# Designing an antibody Fv against a DUF4176 protein

The site on this DUF4176 domain-containing protein from Bacilli posed a mixed chemical problem. Its strands and loops placed glutamates, which are costly to remove from water, beside hydrophobic side chains that favor burial.

Target sequence: MLLPVGSVVYLIDGNQKLVIVNRGAIVEQEGQEVYFDYLGGIFPEGLNLEQVYYFNQEDIDEVVFEGYHDEEEERVSRLIEKWKNTEGKNLPKGKTSVE

Starting Fv: VH: EVQLVESGGGLVQPKGSLKLSCATSGFKFSVHSMHWVRQAPGKDLEWVARIVTVGGLTATYYAASVKDRITISRDDSQSMLYLEMNSLRSEDTAMYYCVRESLYGNVYVMDFWGQGTTLTVSS VL: EIQMTQTTSSLSASLGDRVTISCRASQDISNYLNWYQQQPDGAVKLLIYYAKNLHSGVPSRFSGSGSGTDYSLTITNLEQEDIATYFCQQGLKSPYTFGGGTKLEIK

The two are predicted to dock like this:
Amino acid sequence: MLLPVGSVVYLIDGNQKLVIVNRGAIVEQEGQEVYFDYLGGIFPEGLNLEQVYYFNQEDIDEVVFEGYHDEEEERVSRLIEKWKNTEGKNLPKGKTSVE
Amino acid sequence: EVQLVESGGGLVQPKGSLKLSCATSGFKFSVHSMHWVRQAPGKDLEWVARIVTVGGLTATYYAASVKDRITISRDDSQSMLYLEMNSLRSEDTAMYYCVRESLYGNVYVMDFWGQGTTLTVSS
Amino acid sequence: EIQMTQTTSSLSASLGDRVTISCRASQDISNYLNWYQQQPDGAVKLLIYYAKNLHSGVPSRFSGSGSGTDYSLTITNLEQEDIATYFCQQGLKSPYTFGGGTKLEIK
Repeated sequence: MLLPVGSVVYLIDGNQKLVIVNRGAIVEQEGQEVYFDYLGGIFPEGLNLEQVYYFNQEDIDEVVFEGYHDEEEERVSRLIEKWKNTEGKNLPKGKTSVE
Repeated sequence: EVQLVESGGGLVQPKGSLKLSCATSGFKFSVHSMHWVRQAPGKDLEWVARIVTVGGLTATYYAASVKDRITISRDDSQSMLYLEMNSLRSEDTAMYYCVRESLYGNVYVMDFWGQGTTLTVSS
Repeated sequence: EIQMTQTTSSLSASLGDRVTISCRASQDISNYLNWYQQQPDGAVKLLIYYAKNLHSGVPSRFSGSGSGTDYSLTITNLEQEDIATYFCQQGLKSPYTFGGGTKLEIK
């Protein structure tokens, strides 16, 4: 289950707190359409469109704060998971490292 | 095949205005941030402007030398990028390139460039 | 603003040679360094991104190296089609600045 919007995390090998501002991002990476679990900004400043961070659940080292969740948030999280397993299953996950 | 085709260049008098266009094809334009980069005759490449698109949000950024005189914009339904230039000066004379930005890993890269269109501001 | 310097403005070499083009940033750019080839007709294409990664379709005789403030582009087995001007560019923060270019000529 994805973390709620508003969650604050550290990434593996990162020393900067990030706040999750969007979930289920689709971008073109290296000529290929890919999926990321999260789009984040620097905590506490928030979203700066000049520097945004795409990452996945497996890139998270520590959850500092779990964002607000209720039935509405849980419903959206389930819809994203359903999409990943149906319409999005052929969409590869994006990578956070350059190879 | 990724294609970026600039048009709208030409000869303009000082303090005049011009709007450059860039027609794009071969990729999903709506999910790419875009740049304009220029090169005056015999000079270095100079970044001019960037239009960011992230999660349905749009923002624009400009080089200090052109701020307040130049507007970058896009039309995602027509896959078009624009650069509107006002109060033109002789130093704005240059080849203007439309440039696509893409994500490589978590790094943003200007990966495809158009052929350029020339703006000449008469002295 | 981050300044990018290519101290060699032109370079002459023979076909088959190995050439190295240098680029220096005024501050640490943490491998946010790209290399571009500009043909004599003005066409520009990406060669190397993030200091050392080869862009798709670029011949393996091109390579990038360096870190921090000092970066290099190396071309081995120089071919006629490599006659061009080569620019470095930092992608760390705006304004995204370019080096002055190094023009490669075949003697």

All structures and binding outcomes here came from prediction, and none was measured. Numbering is sequential along each chain. Binder residues are marked VH or VL, and unmarked residues are the target's. Each variant was compared with the parent sequence, the best design up to that point, and its swaps were carried forward only where stated.

## VH V54S/L103I

VH V54S/L103I was a poorer predicted binder. VH V54 had rested against target L39, L49 and V52, and VH L103 against Q29, F36 and Y54. The variant could not be placed reliably, so lost hydrophobic packing was only a plausible explanation.

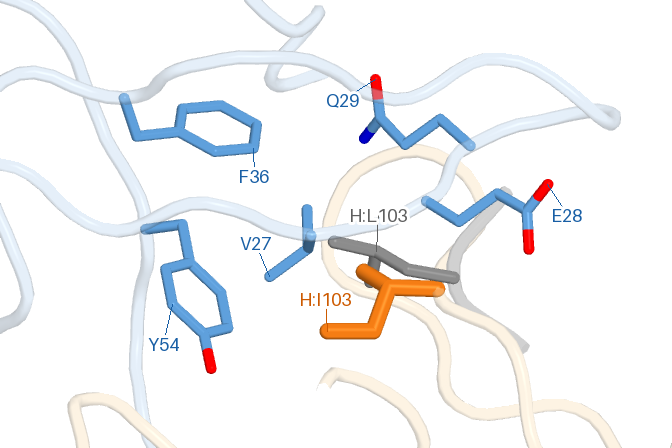
VH L103I near target Q29, F36 and Y54, with the old side chain gray, the new one orange and target residues blue. Only one of the repeated predictions is pictured each time, with dashes for its possible hydrogen bonds; only those that persist from model to model count as bonds in the text.

## VH L103K/G105N

VH L103K/G105N came out behind in the prediction. The lysine kept only target Y54 among leucine's partners. The asparagine reached T96, S97 and V98, but neighboring VH N106 lost its hydrogen bond to T96, suggesting that the added bulk disturbed the loop.

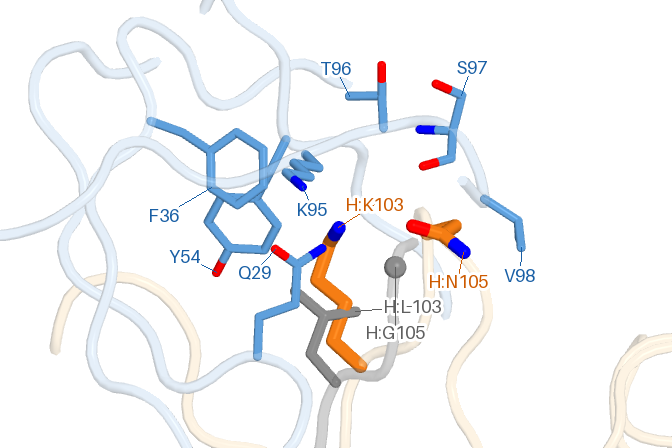
VH L103K/G105N with target Q29, Y54 and T96 to V98.

## VH Y104N/G105D

VH Y104N/G105D was expected to be a much weaker binder. VH Y104 had lain against target E30, while the VH G105 backbone hydrogen-bonded to Q29 and E30. No dependable complex emerged, although an aspartate near E30 could have caused repulsion.

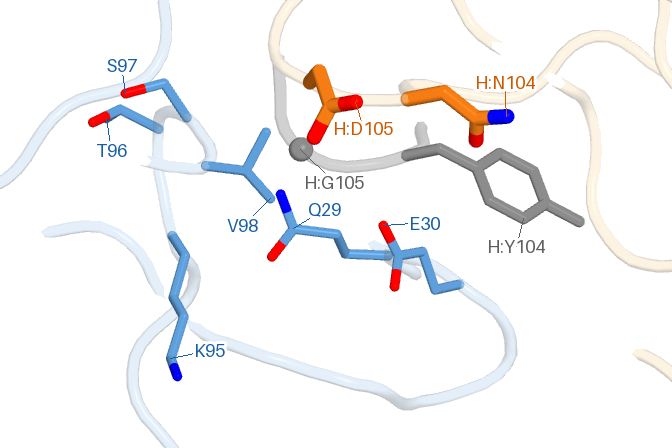
VH Y104N/G105D beside target Q29, E30 and T96.

## VH G55L and VL N53H

VH G55L with VL N53H gave a far better predicted binder and became the parent sequence. Glycine had only grazed target N22, whereas leucine packed against N22 and A25. Histidine kept the V98 contact and added E99. The extra packing apparently outweighed the loss of salt bridges from VH K28 to E33 and VH R100 to E28.

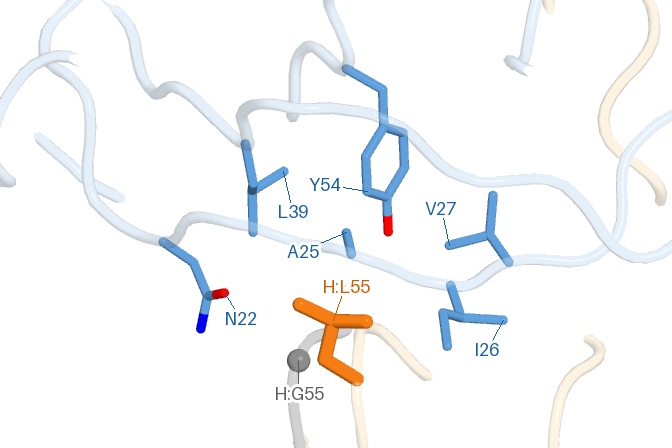
VH G55L near target N22, A25 and L39.

## VL Y49I/H53Q

VL Y49I/H53Q came out about level in the prediction. Isoleucine gave up most of tyrosine's contact with target V98, and glutamine kept V98 but lost E99. Gains elsewhere, including a hydrogen bond from VH N106 to the Y54 backbone, may have compensated.

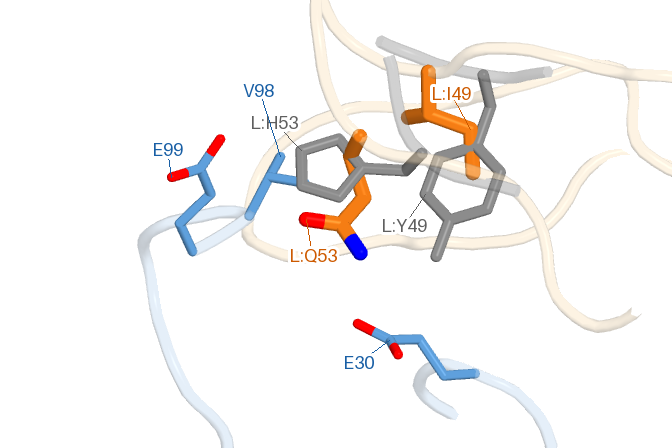
VL Y49I/H53Q with target E30, V98 and E99.

## VH G105S and VL Y50N

Pairing VH G105S with VL Y50N produced a poorer predicted binder. Serine preserved glycine's backbone bonds and added contacts with target S97 and V98. Asparagine, however, scarcely reached V98, so losing the tyrosine ring there may have cost more than serine supplied.

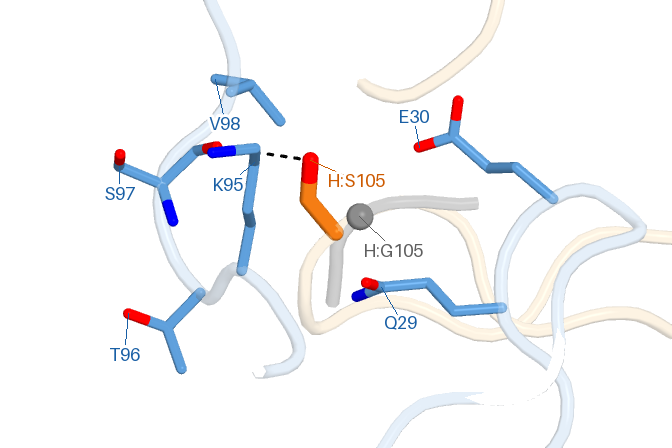
VH G105S among target Q29, E30, S97 and V98.

## VH Y108F and VL H53N

VH Y108F with VL H53N left predicted binding essentially unchanged. Phenylalanine settled against target V52 and Y54, which tyrosine had only brushed, while asparagine lost E99. Tolerance of this reversion hinted that VH G55L had driven the earlier gain, though neither swap was isolated.

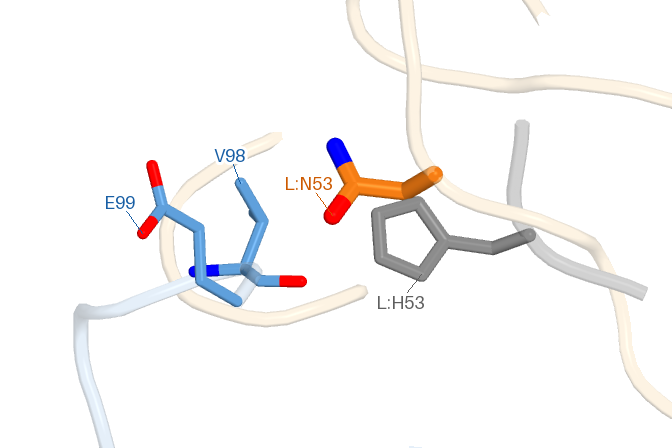
VL H53N beside target V98 and E99.

## VH N106S and VL H53K

The variant carrying VH N106S and VL H53K was expected to be a weaker binder. Serine still hydrogen-bonded to the target T96 backbone, and lysine still touched V98 and E99. The contacts did not explain the decline.

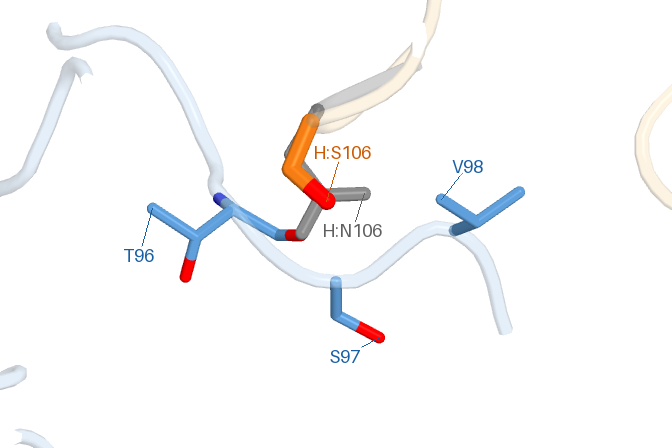
VH N106S with target T96, S97 and V98.

## VH N106Q and VL H53K

VH N106Q with VL H53K fell behind in the prediction. Glutamine stayed against target T96 and bonded to the Y54 backbone, while lysine added a bond to the V98 backbone. Ordering two flexible side chains may have offset these gains, and the lysine shared with the previous variant remained a suspect.

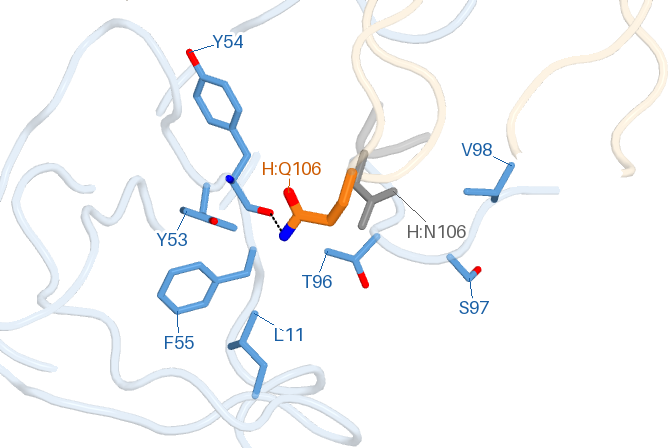
VH N106Q near target Y53, Y54 and T96.

## VH S102M and VL H55Y

VH S102M with VL H55Y came out ahead in the prediction, and both swaps were kept. Serine had lacked a steady partner, but methionine lay along target E28 to G31, plausibly covering backbone and the nonpolar stems of side chains. VH N106 also gained Y53 and Y54. Neither residue at VL 55 made lasting target contact.

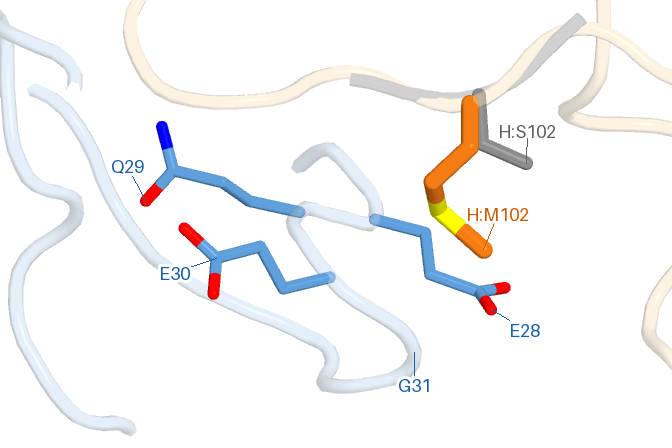
VH S102M alongside target E28, Q29, E30 and G31.

## VH L55F/Y104H

VH L55F/Y104H made a poorer predicted binder. Phenylalanine retained target N22 and A25 but lost L39, which leucine reached in this parent sequence. Histidine touched E30 as tyrosine had. The flat phenyl ring perhaps fitted less well than branched leucine.

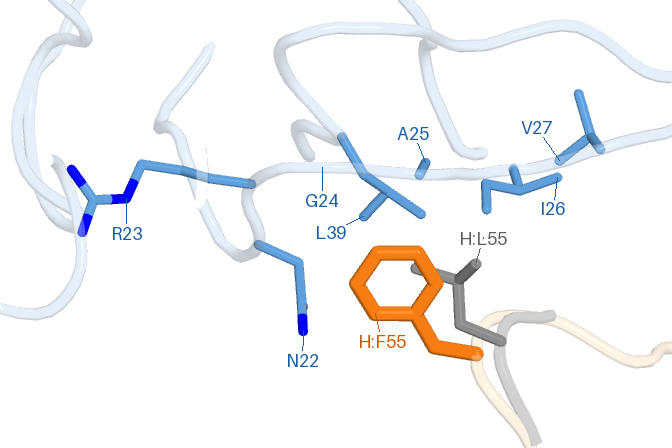
VH L55F near target N22, A25 and L39.

## VH A59V/N106S

VH A59V/N106S came out far behind in the prediction. Valine kept alanine's contact with target L49, while serine held T96 but lost Y53 and Y54. Serine was probably too short to bridge the two segments, although crowding by valine could also have contributed.

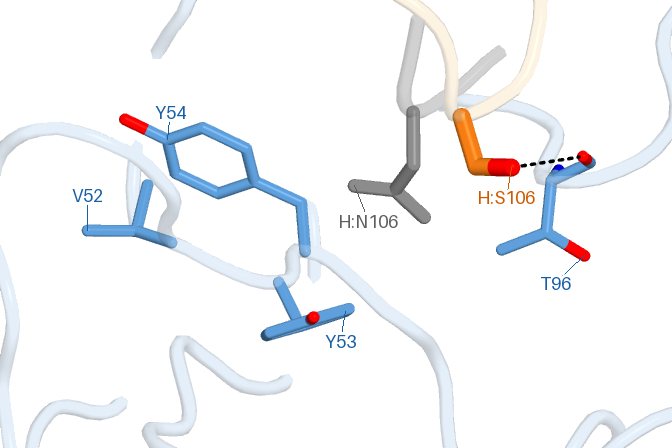
VH N106S with target Y53, Y54 and T96.

## VH G105Q/Y108W

With VH G105Q/Y108W, the Fv was expected to be a much weaker binder. Glutamine added packing against target S97 and V98, and tryptophan traded Q51 and V52 for Y54. Meanwhile VH L55, VH L103 and VH N106 lost A25, Y54 and Y53 respectively, as though the bulk had displaced established contacts.

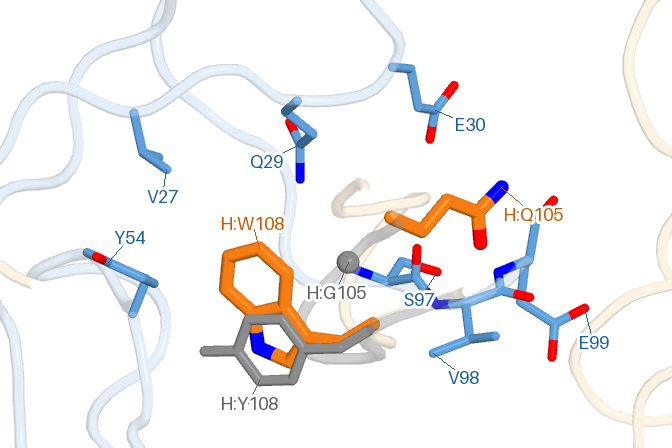
VH G105Q/Y108W among target Q29, Y54, S97 and V98.

## VH T53V/Y108H

VH T53V/Y108H was a better predicted binder and became the parent sequence. Neither new residue touched the target steadily, whereas the tyrosine had contacted Q51 and V52. The benefit may have been indirect: VH R50 exchanged a hydrogen bond to the target E50 backbone for a salt bridge with its side chain.

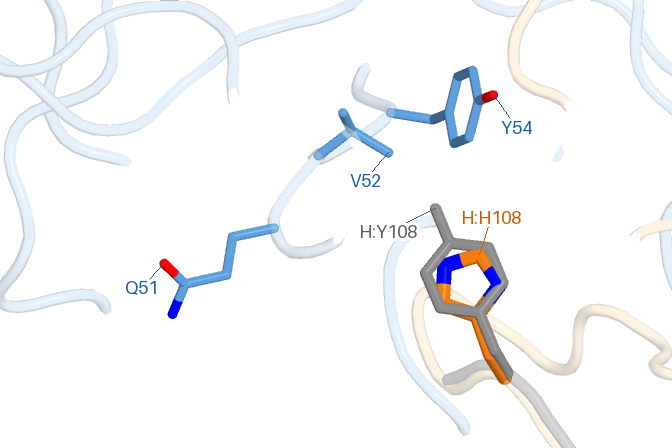
VH Y108H near target Q51, V52 and Y54.

## VH V54W/A59Y

VH V54W/A59Y yielded a far poorer predicted binder. Both aromatics kept contact with target L49, and tryptophan exchanged V52 for L39 and L47. Yet VH V52 lost L49, and VH L55 lost N22 and A25, suggesting that the large rings pushed their neighbors off the surface.

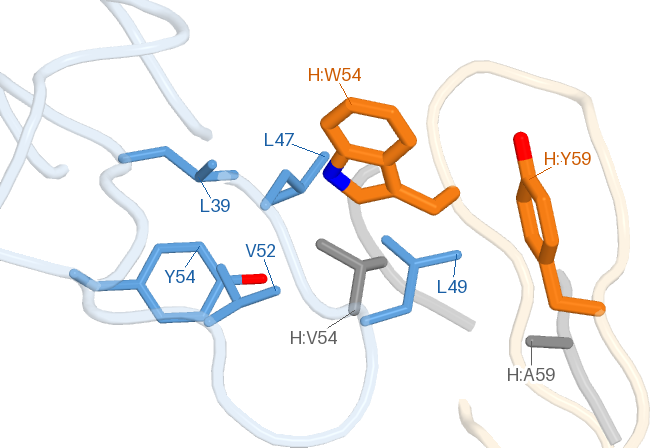
VH V54W/A59Y with target L39, L47, L49 and V52.

## VH M102D and VL Y55H

VH M102D with VL Y55H finished behind in the prediction. Aspartate hydrogen-bonded to the backbone of target E30 and G31, where methionine had packed, and the VH R50 salt bridge disappeared. Placing negative charge beside glutamates probably hurt, though the reversion at VL 55, still without steady contact, could have acted indirectly.

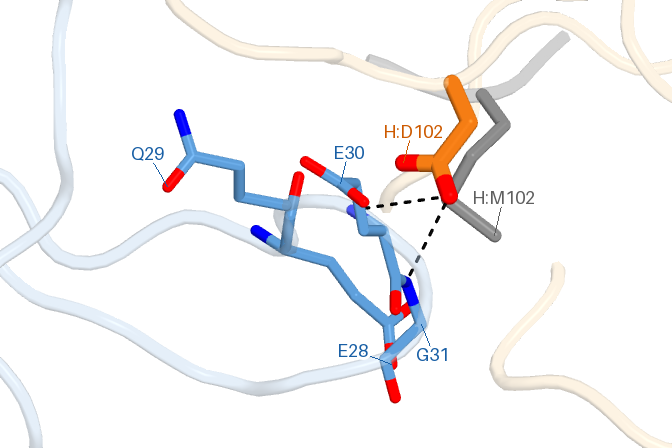
VH M102D beside target E28, E30 and G31.

## The final design

The best design came from the VH T53V/Y108H variant. Altogether it carried VH T53V/G55L/S102M/Y108H and VL N53H/H55Y. Its interface was modelled confidently, and it was expected to be a far stronger binder than the starting Fv.

Final sequence: VH: EVQLVESGGGLVQPKGSLKLSCATSGFKFSVHSMHWVRQAPGKDLEWVARIVVVLGLTATYYAASVKDRITISRDDSQSMLYLEMNSLRSEDTAMYYCVREMLYGNVHVMDFWGQGTTLTVSS VL: EIQMTQTTSSLSASLGDRVTISCRASQDISNYLNWYQQQPDGAVKLLIYYAKHLYSGVPSRFSGSGSGTDYSLTITNLEQEDIATYFCQQGLKSPYTFGGGTKLEIK

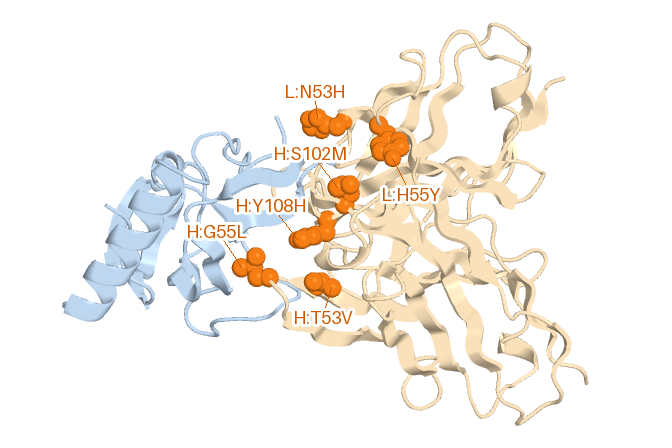
The final complex, with the target pale blue, the binder pale orange and side chains changed from the start as orange spheres.

## What the predictions favored

In CDR-H2, the predictions favored modest aliphatic side chains: VH V52, VH V54, VH L57 and VH A59 around target L49, and VH L55 across N22, A25 and L39. In CDR-H3, they favored hydrophobic VH M102 and VH L103 along Q29 to G31, glycine at VH 105, and VH N106 bridging Y54 and T96. VL Y50 and VL H53 laid rings against V98. The glutamates found polar partners, with VH H32 meeting E28, and VH R50, VL S94 and VL Y96 meeting E50.

Because swaps came in pairs, the warnings remained inferences. The predictions argued against large aromatics around target L49, acidic residues near E30, lysine at VL 53, and replacing VH L103, VH G105 or VH N106. Added bulk fared best where a small residue had left nearby target surface uncovered, as at VH 55 and VH 102.